The target is an ArnR1-like protein with a winged helix-turn-helix domain. The binder, an antibody Fv, meets it at a site made of both helices and loops.

Target sequence: MKAGRVKKRRNRLEIISEMLEAAEKGSRRTGIMYRANLSYELLVHYMSVLRENGLLETPDERTFFPTRKGHKFLKEFGELRELQHGFARKVMLINKMLDRGR

Starting antibody: VH: QVQLVQSGAEVKKPGSSVKVSCKTSGGDTLYNPVNWVRQAPGQGPEWMGRVLPISGITNYAQKFQGRITITADKSTSTAYMELSSLTSEDTAIYYCARAGDDSPPWIFAYWGQGTLVTVSS VL: QSVLTQPPSASGTPGQRVTISCSGSSSYSSGSTVNWYQHLPGTAPKLLMSSNIGRASGVPARFSGSKSGTSASLAISGLRSEDEADYYCASWDSSLGAFVFGGGTKLTVL

The site includes Glu24 and Lys25, a loop running from Glu57 to Pro66, and a largely basic helical face bearing Arg68, His71, Lys72 and Lys75. Antibody residues are marked heavy or light and numbered sequentially along each chain, while unmarked residues belong to the target. Each step edits the parent, the best design so far. Every structure and outcome here comes from computational prediction, not measurement.

What does light S94N do in CDR-L3?

It is predicted to be harmful. Light Ser94 hydrogen-bonds to the target's Asp60 and Thr63 while resting against Arg62. Asparagine keeps the Thr63 and Arg62 contacts but loses the bond to Asp60, which suggests that the short serine is better placed to reach both partners.

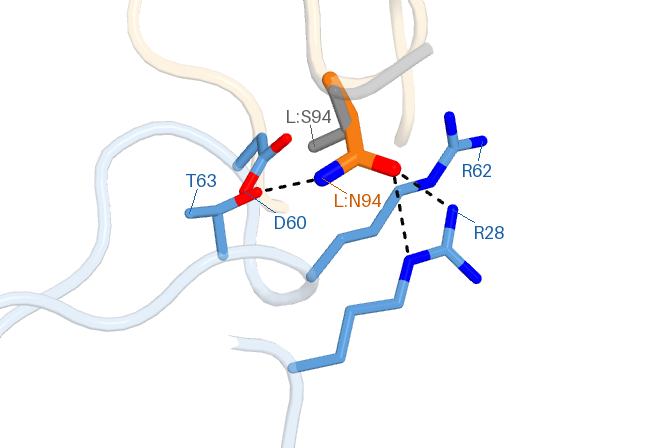
Light S94N beside target Asp60, Arg62 and Thr63, with the old side chain gray, the new one orange and target residues blue. Throughout, dashed lines are the polar contacts of just the one model drawn; only those that persist from model to model count as bonds in the text.

What about an acid at the same place, light S94D?

This is predicted to be very harmful. The complex can no longer be modelled reliably, so the new contacts are unknown. A likely cause is that a negative charge replaces a hydrogen-bond donor next to the target's acidic Asp60.

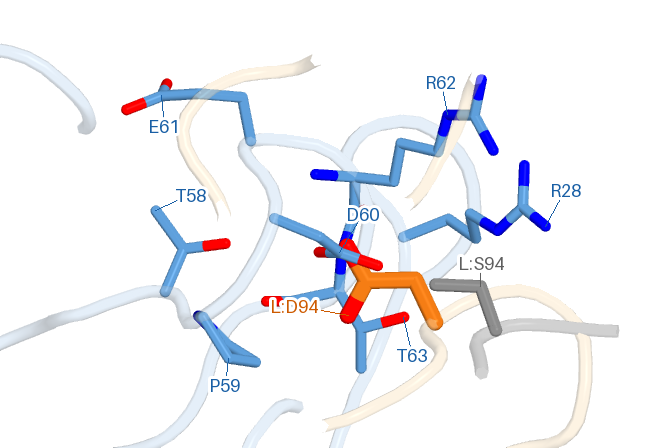
Light S94D laid onto the parent's pose, near target Asp60, Arg62 and Thr63.

How does light Y28F fare in CDR-L1?

The edit is predicted to be harmless, but without a gain the parent stays. Light Tyr28 only grazes Arg62, and phenylalanine makes no lasting contact, so the hydroxyl appears to contribute little.

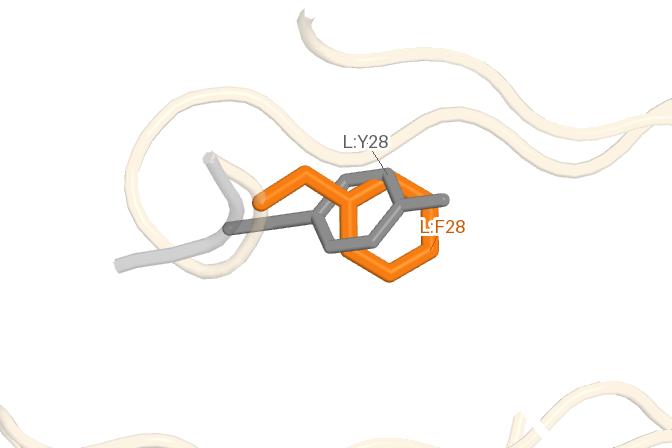
Light Y28F, with no target residue near enough to draw.

And its neighbour, light S29L?

The prediction is neutral, and the edit is not kept. Light Ser29 brushes Asp60 and Arg62, whereas leucine finds no steady partner. A backbone hydrogen bond from light Ser26 to Arg62 also disappears, at no evident cost.

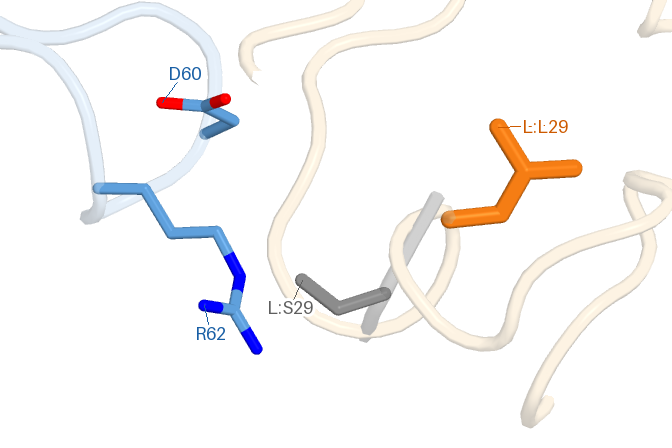
Light S29L beside target Asp60 and Arg62.

What if that position takes a polar ring, light S29H?

This step is predicted to be harmless and leaves the parent in place. Histidine turns serine's faint contacts into hydrogen bonds with the Asp60 backbone and with Arg62, against which it also packs. The contacts do not explain why no gain follows.

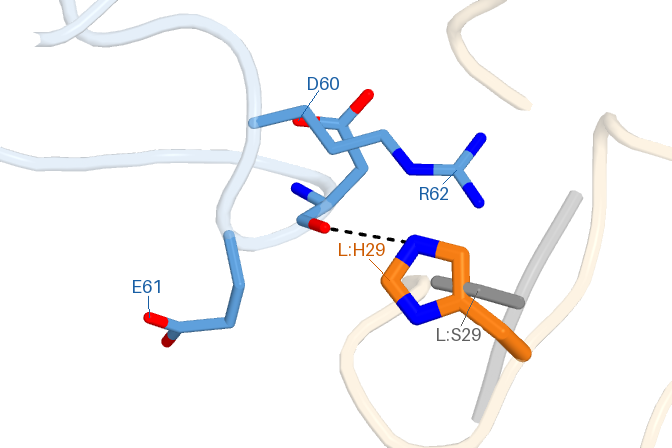
Light S29H beside target Asp60, Glu61 and Arg62.

What comes of heavy D101N + light S94D?

The pair is predicted to be very harmful, and no dependable pose emerges. In the parent, heavy Asp101 of CDR-H3 lies against Arg68 and bonds to it through its backbone. Removing an acid there could be unfavorable, but light S94D does similar damage alone, so the heavy edit cannot be judged.

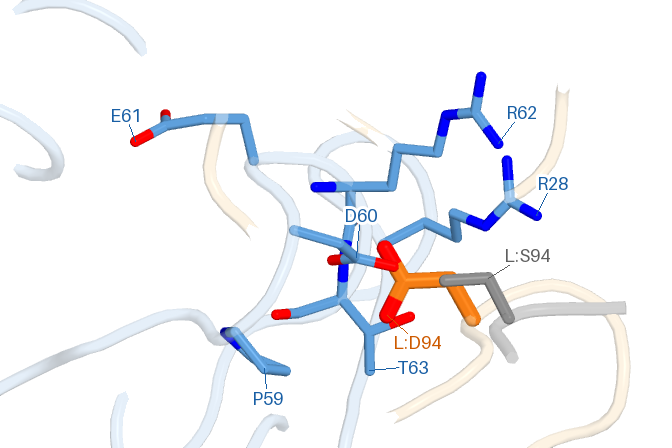
Light S94D laid onto the parent's pose, with target Asp60, Arg62 and Thr63.

How does the design respond to light N52K + light F99Y?

Together they are predicted to be helpful, and this variant becomes the parent. Light Asn52 in CDR-L2 has no stable target contact, but the longer lysine donates a hydrogen bond to the Thr58 backbone. Its positive charge may also suit this acid-rich loop. Light position 99 in CDR-L3 makes no steady contact with either ring.

Elsewhere, heavy Tyr31 gains packing with Lys75, heavy Asp102 forms a salt bridge with Arg68, and heavy Trp106 trades Glu57 and Thr58 for Phe65. Light Ser26 loses its backbone bond to Arg62. Neither edit is tested alone, so the credit belongs to the pair.

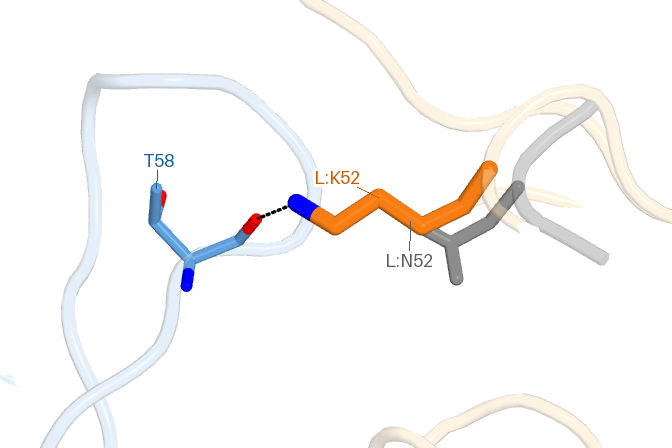
Light N52K beside target Thr58.

What follows from heavy Y31H + heavy R50K?

The result is predicted to be very harmful, with no trustworthy placement of the antibody. Heavy Tyr31 in CDR-H1 spreads across Arg68, His71, Lys72 and Lys75, a surface that the smaller histidine may cover poorly. Heavy Arg50 in CDR-H2 only skims Glu24 and Phe65. This step cannot separate the two effects.

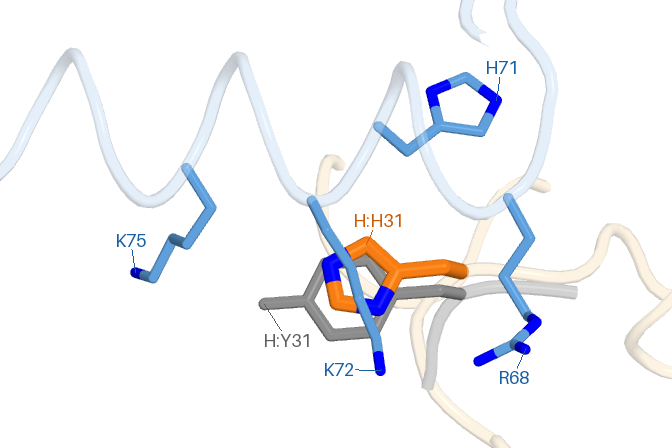
Heavy Y31H laid onto the parent's pose, with target Arg68, His71, Lys72 and Lys75.

What does heavy R50S do by itself?

It is predicted to be very harmful, again leaving the pose uncertain. Arginine's slight contacts with Glu24 and Phe65 hardly account for so large an effect. Its charge may complement Glu24, or its long side chain may brace the neighbouring antibody loops.

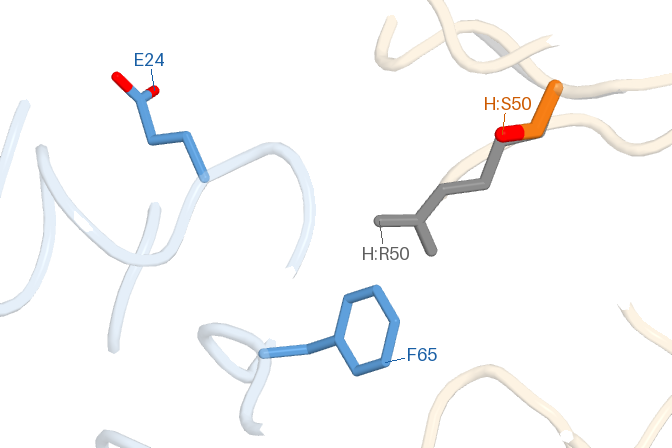
Heavy R50S laid onto the parent's pose, near target Glu24 and Phe65.

Back in CDR-L3, how does light S94H compare?

Histidine is predicted to be harmful. It packs against Arg62 and hydrogen-bonds to it, but gives up serine's bonds to Asp60 and Thr63. Light Lys52 also loses its bond to Thr58. As with asparagine, a larger polar group seems unable to reproduce serine's fit.

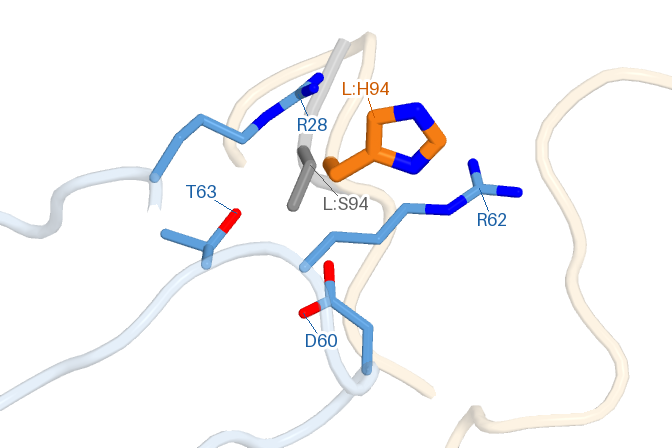
Light S94H beside target Asp60, Arg62 and Thr63.

What happens with the hydrophobic edit heavy R50L?

The prediction is very harmful, and no reliable complex remains to inspect. Leucine offers more bulk than serine near Glu24 and Phe65 yet fares similarly, suggesting that the position needs arginine's reach or its charged, hydrogen-bonding tip.

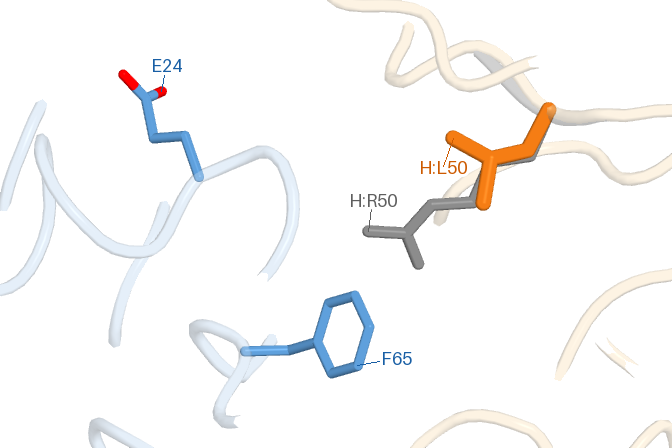
Heavy R50L laid onto the parent's pose, near target Glu24 and Phe65.

What is the effect of light T33N in CDR-L1?

It is predicted to be harmful. Light Thr33 holds Pro59 through a bond between backbones, a side-chain hydrogen bond and packing. Asparagine retains only the bond between backbones. Heavy Trp106 regains Glu57 and Thr58, apparently without making up the loss.

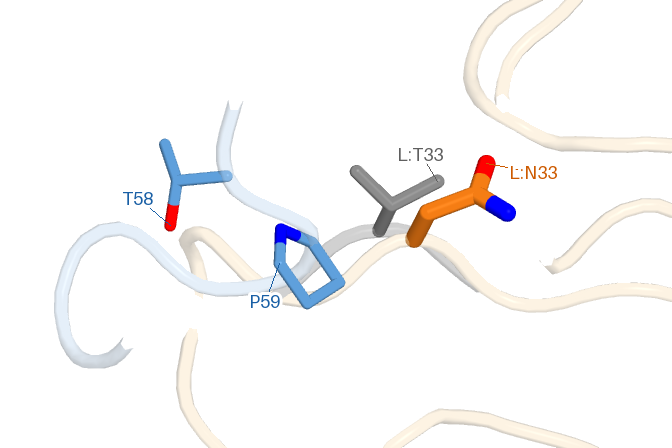
Light T33N beside target Thr58 and Pro59.

How does heavy G100S play out in CDR-H3?

This edit is predicted to be very harmful, and the binding pose becomes uncertain. Heavy Gly100 has no steady target contact, so contacts offer no explanation. The loop may need a backbone shape or a tight space that suits glycine.

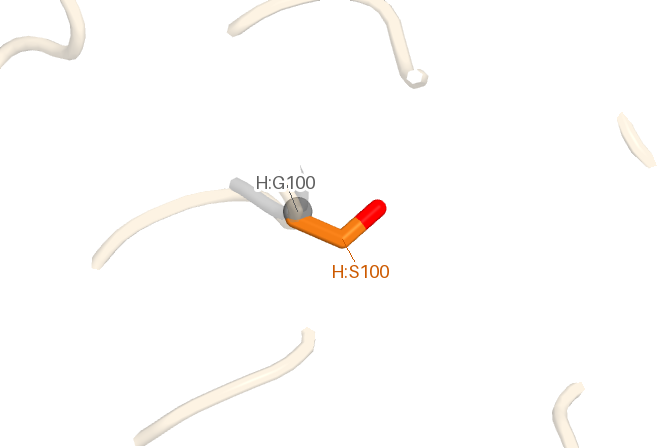
Heavy G100S laid onto the parent's pose, with no target residue near enough to draw.

What about light T33M?

Methionine is predicted to be harmless, though it is not carried forward. It loses threonine's side-chain hydrogen bond but keeps both the backbone bond and the packing with Pro59. Set beside asparagine, this suggests that nonpolar contact with the proline matters more than the side-chain bond.

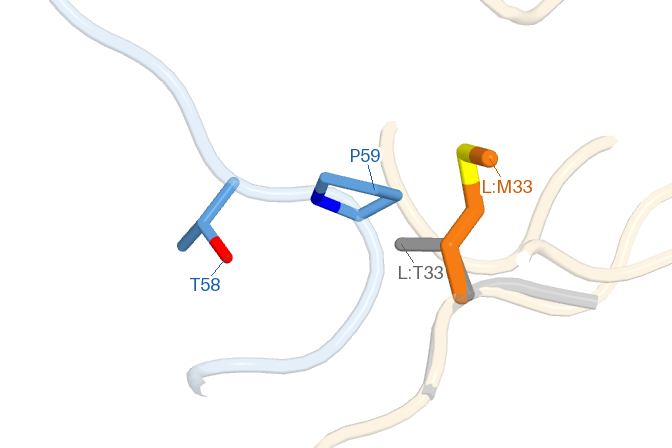
Light T33M beside target Thr58 and Pro59.

What does heavy I57V change in CDR-H2?

It is predicted to be helpful and joins the parent. Valine is one carbon smaller but sits against Glu24 and Lys25 as isoleucine does. Heavy Asn32 newly packs against Arg68, so the smaller side chain may let the heavy chain settle differently. The local contacts alone do not explain the gain.

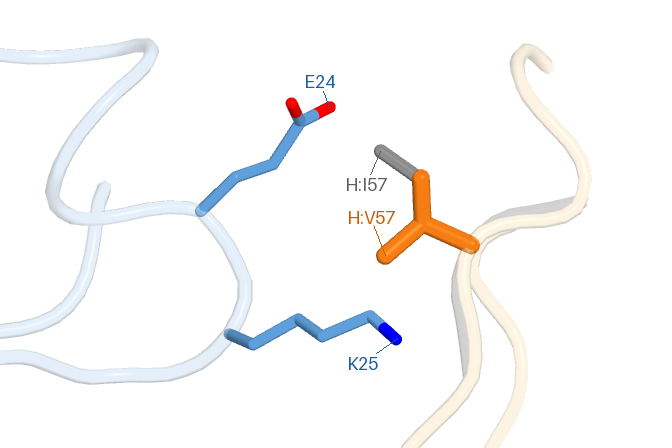
Heavy I57V beside target Glu24 and Lys25.

How do two rings in CDR-L1 fare, light S27Y + light S32H?

The combination is predicted to be harmful. Light Ser27 has a backbone hydrogen bond to Arg62 that vanishes with tyrosine. Light His32 packs against Asp60, where serine only grazes Pro59 and Asp60. Meanwhile heavy Asn32, heavy Arg50 and heavy Asn59 lose their packing with Arg68, Phe65 and Lys25, respectively. The added bulk may shift the antibody, though neither edit can be singled out.

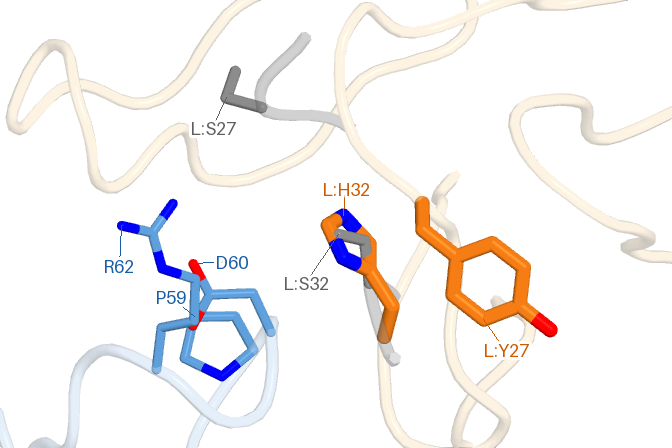
Light S27Y + light S32H beside target Pro59, Asp60 and Arg62.

And what does light S32M do?

It is predicted to make little difference, so the parent stands. Methionine touches Pro59 and Asp60 as faintly as serine does. The backbone bond from light Ser27 to Arg62 is lost here too, which suggests that it is dispensable.

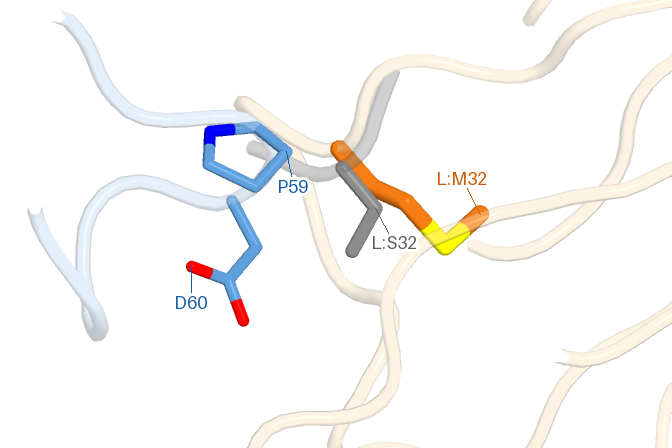
Light S32M beside target Pro59 and Asp60.

Which design comes out best overall?

It carries light N52K + light F99Y + heavy I57V. It is predicted to be far better than the start, and its interface is modelled with confidence.

Final antibody: VH: QVQLVQSGAEVKKPGSSVKVSCKTSGGDTLYNPVNWVRQAPGQGPEWMGRVLPISGVTNYAQKFQGRITITADKSTSTAYMELSSLTSEDTAIYYCARAGDDSPPWIFAYWGQGTLVTVSS VL: QSVLTQPPSASGTPGQRVTISCSGSSSYSSGSTVNWYQHLPGTAPKLLMSSKIGRASGVPARFSGSKSGTSASLAISGLRSEDEADYYCASWDSSLGAYVFGGGTKLTVL

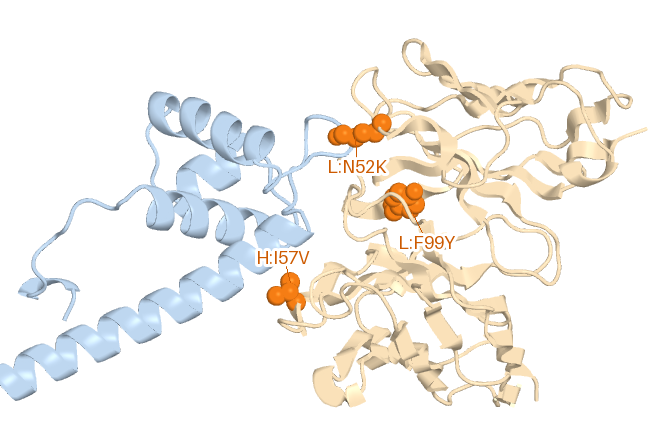
The whole final complex, with the target pale blue, the antibody pale orange and the side chains that differ from the start as orange spheres.

What does this target want from a binder?

Against the basic helix, the predictions favor a broad aromatic side chain at heavy Tyr31, with acids around Arg68 at heavy Asp28, heavy Asp101 and heavy Asp102, although none of these is edited alone. Beside Glu24 and Lys25 they favor the compact, hydrophobic heavy Val57, while heavy Asn59 bonds to the Lys25 backbone.

Along the target loop, heavy Trp106 and light Trp92 cover Pro59 and Phe65. Here the predictions favor threonine or methionine at light position 33 to pack against Pro59, and the small hydroxyl of light Ser94 to link Asp60 and Thr63. They also favor light Lys52, which reaches the Thr58 backbone, in combination with light Tyr99.

They argue against replacing heavy Arg50 or heavy Gly100, however little these touch the target, and against a larger or especially an acidic residue at light position 94. Single edits at light positions 28, 29 and 32 bring no predicted gain, and paired rings at light positions 27 and 32 are disfavored.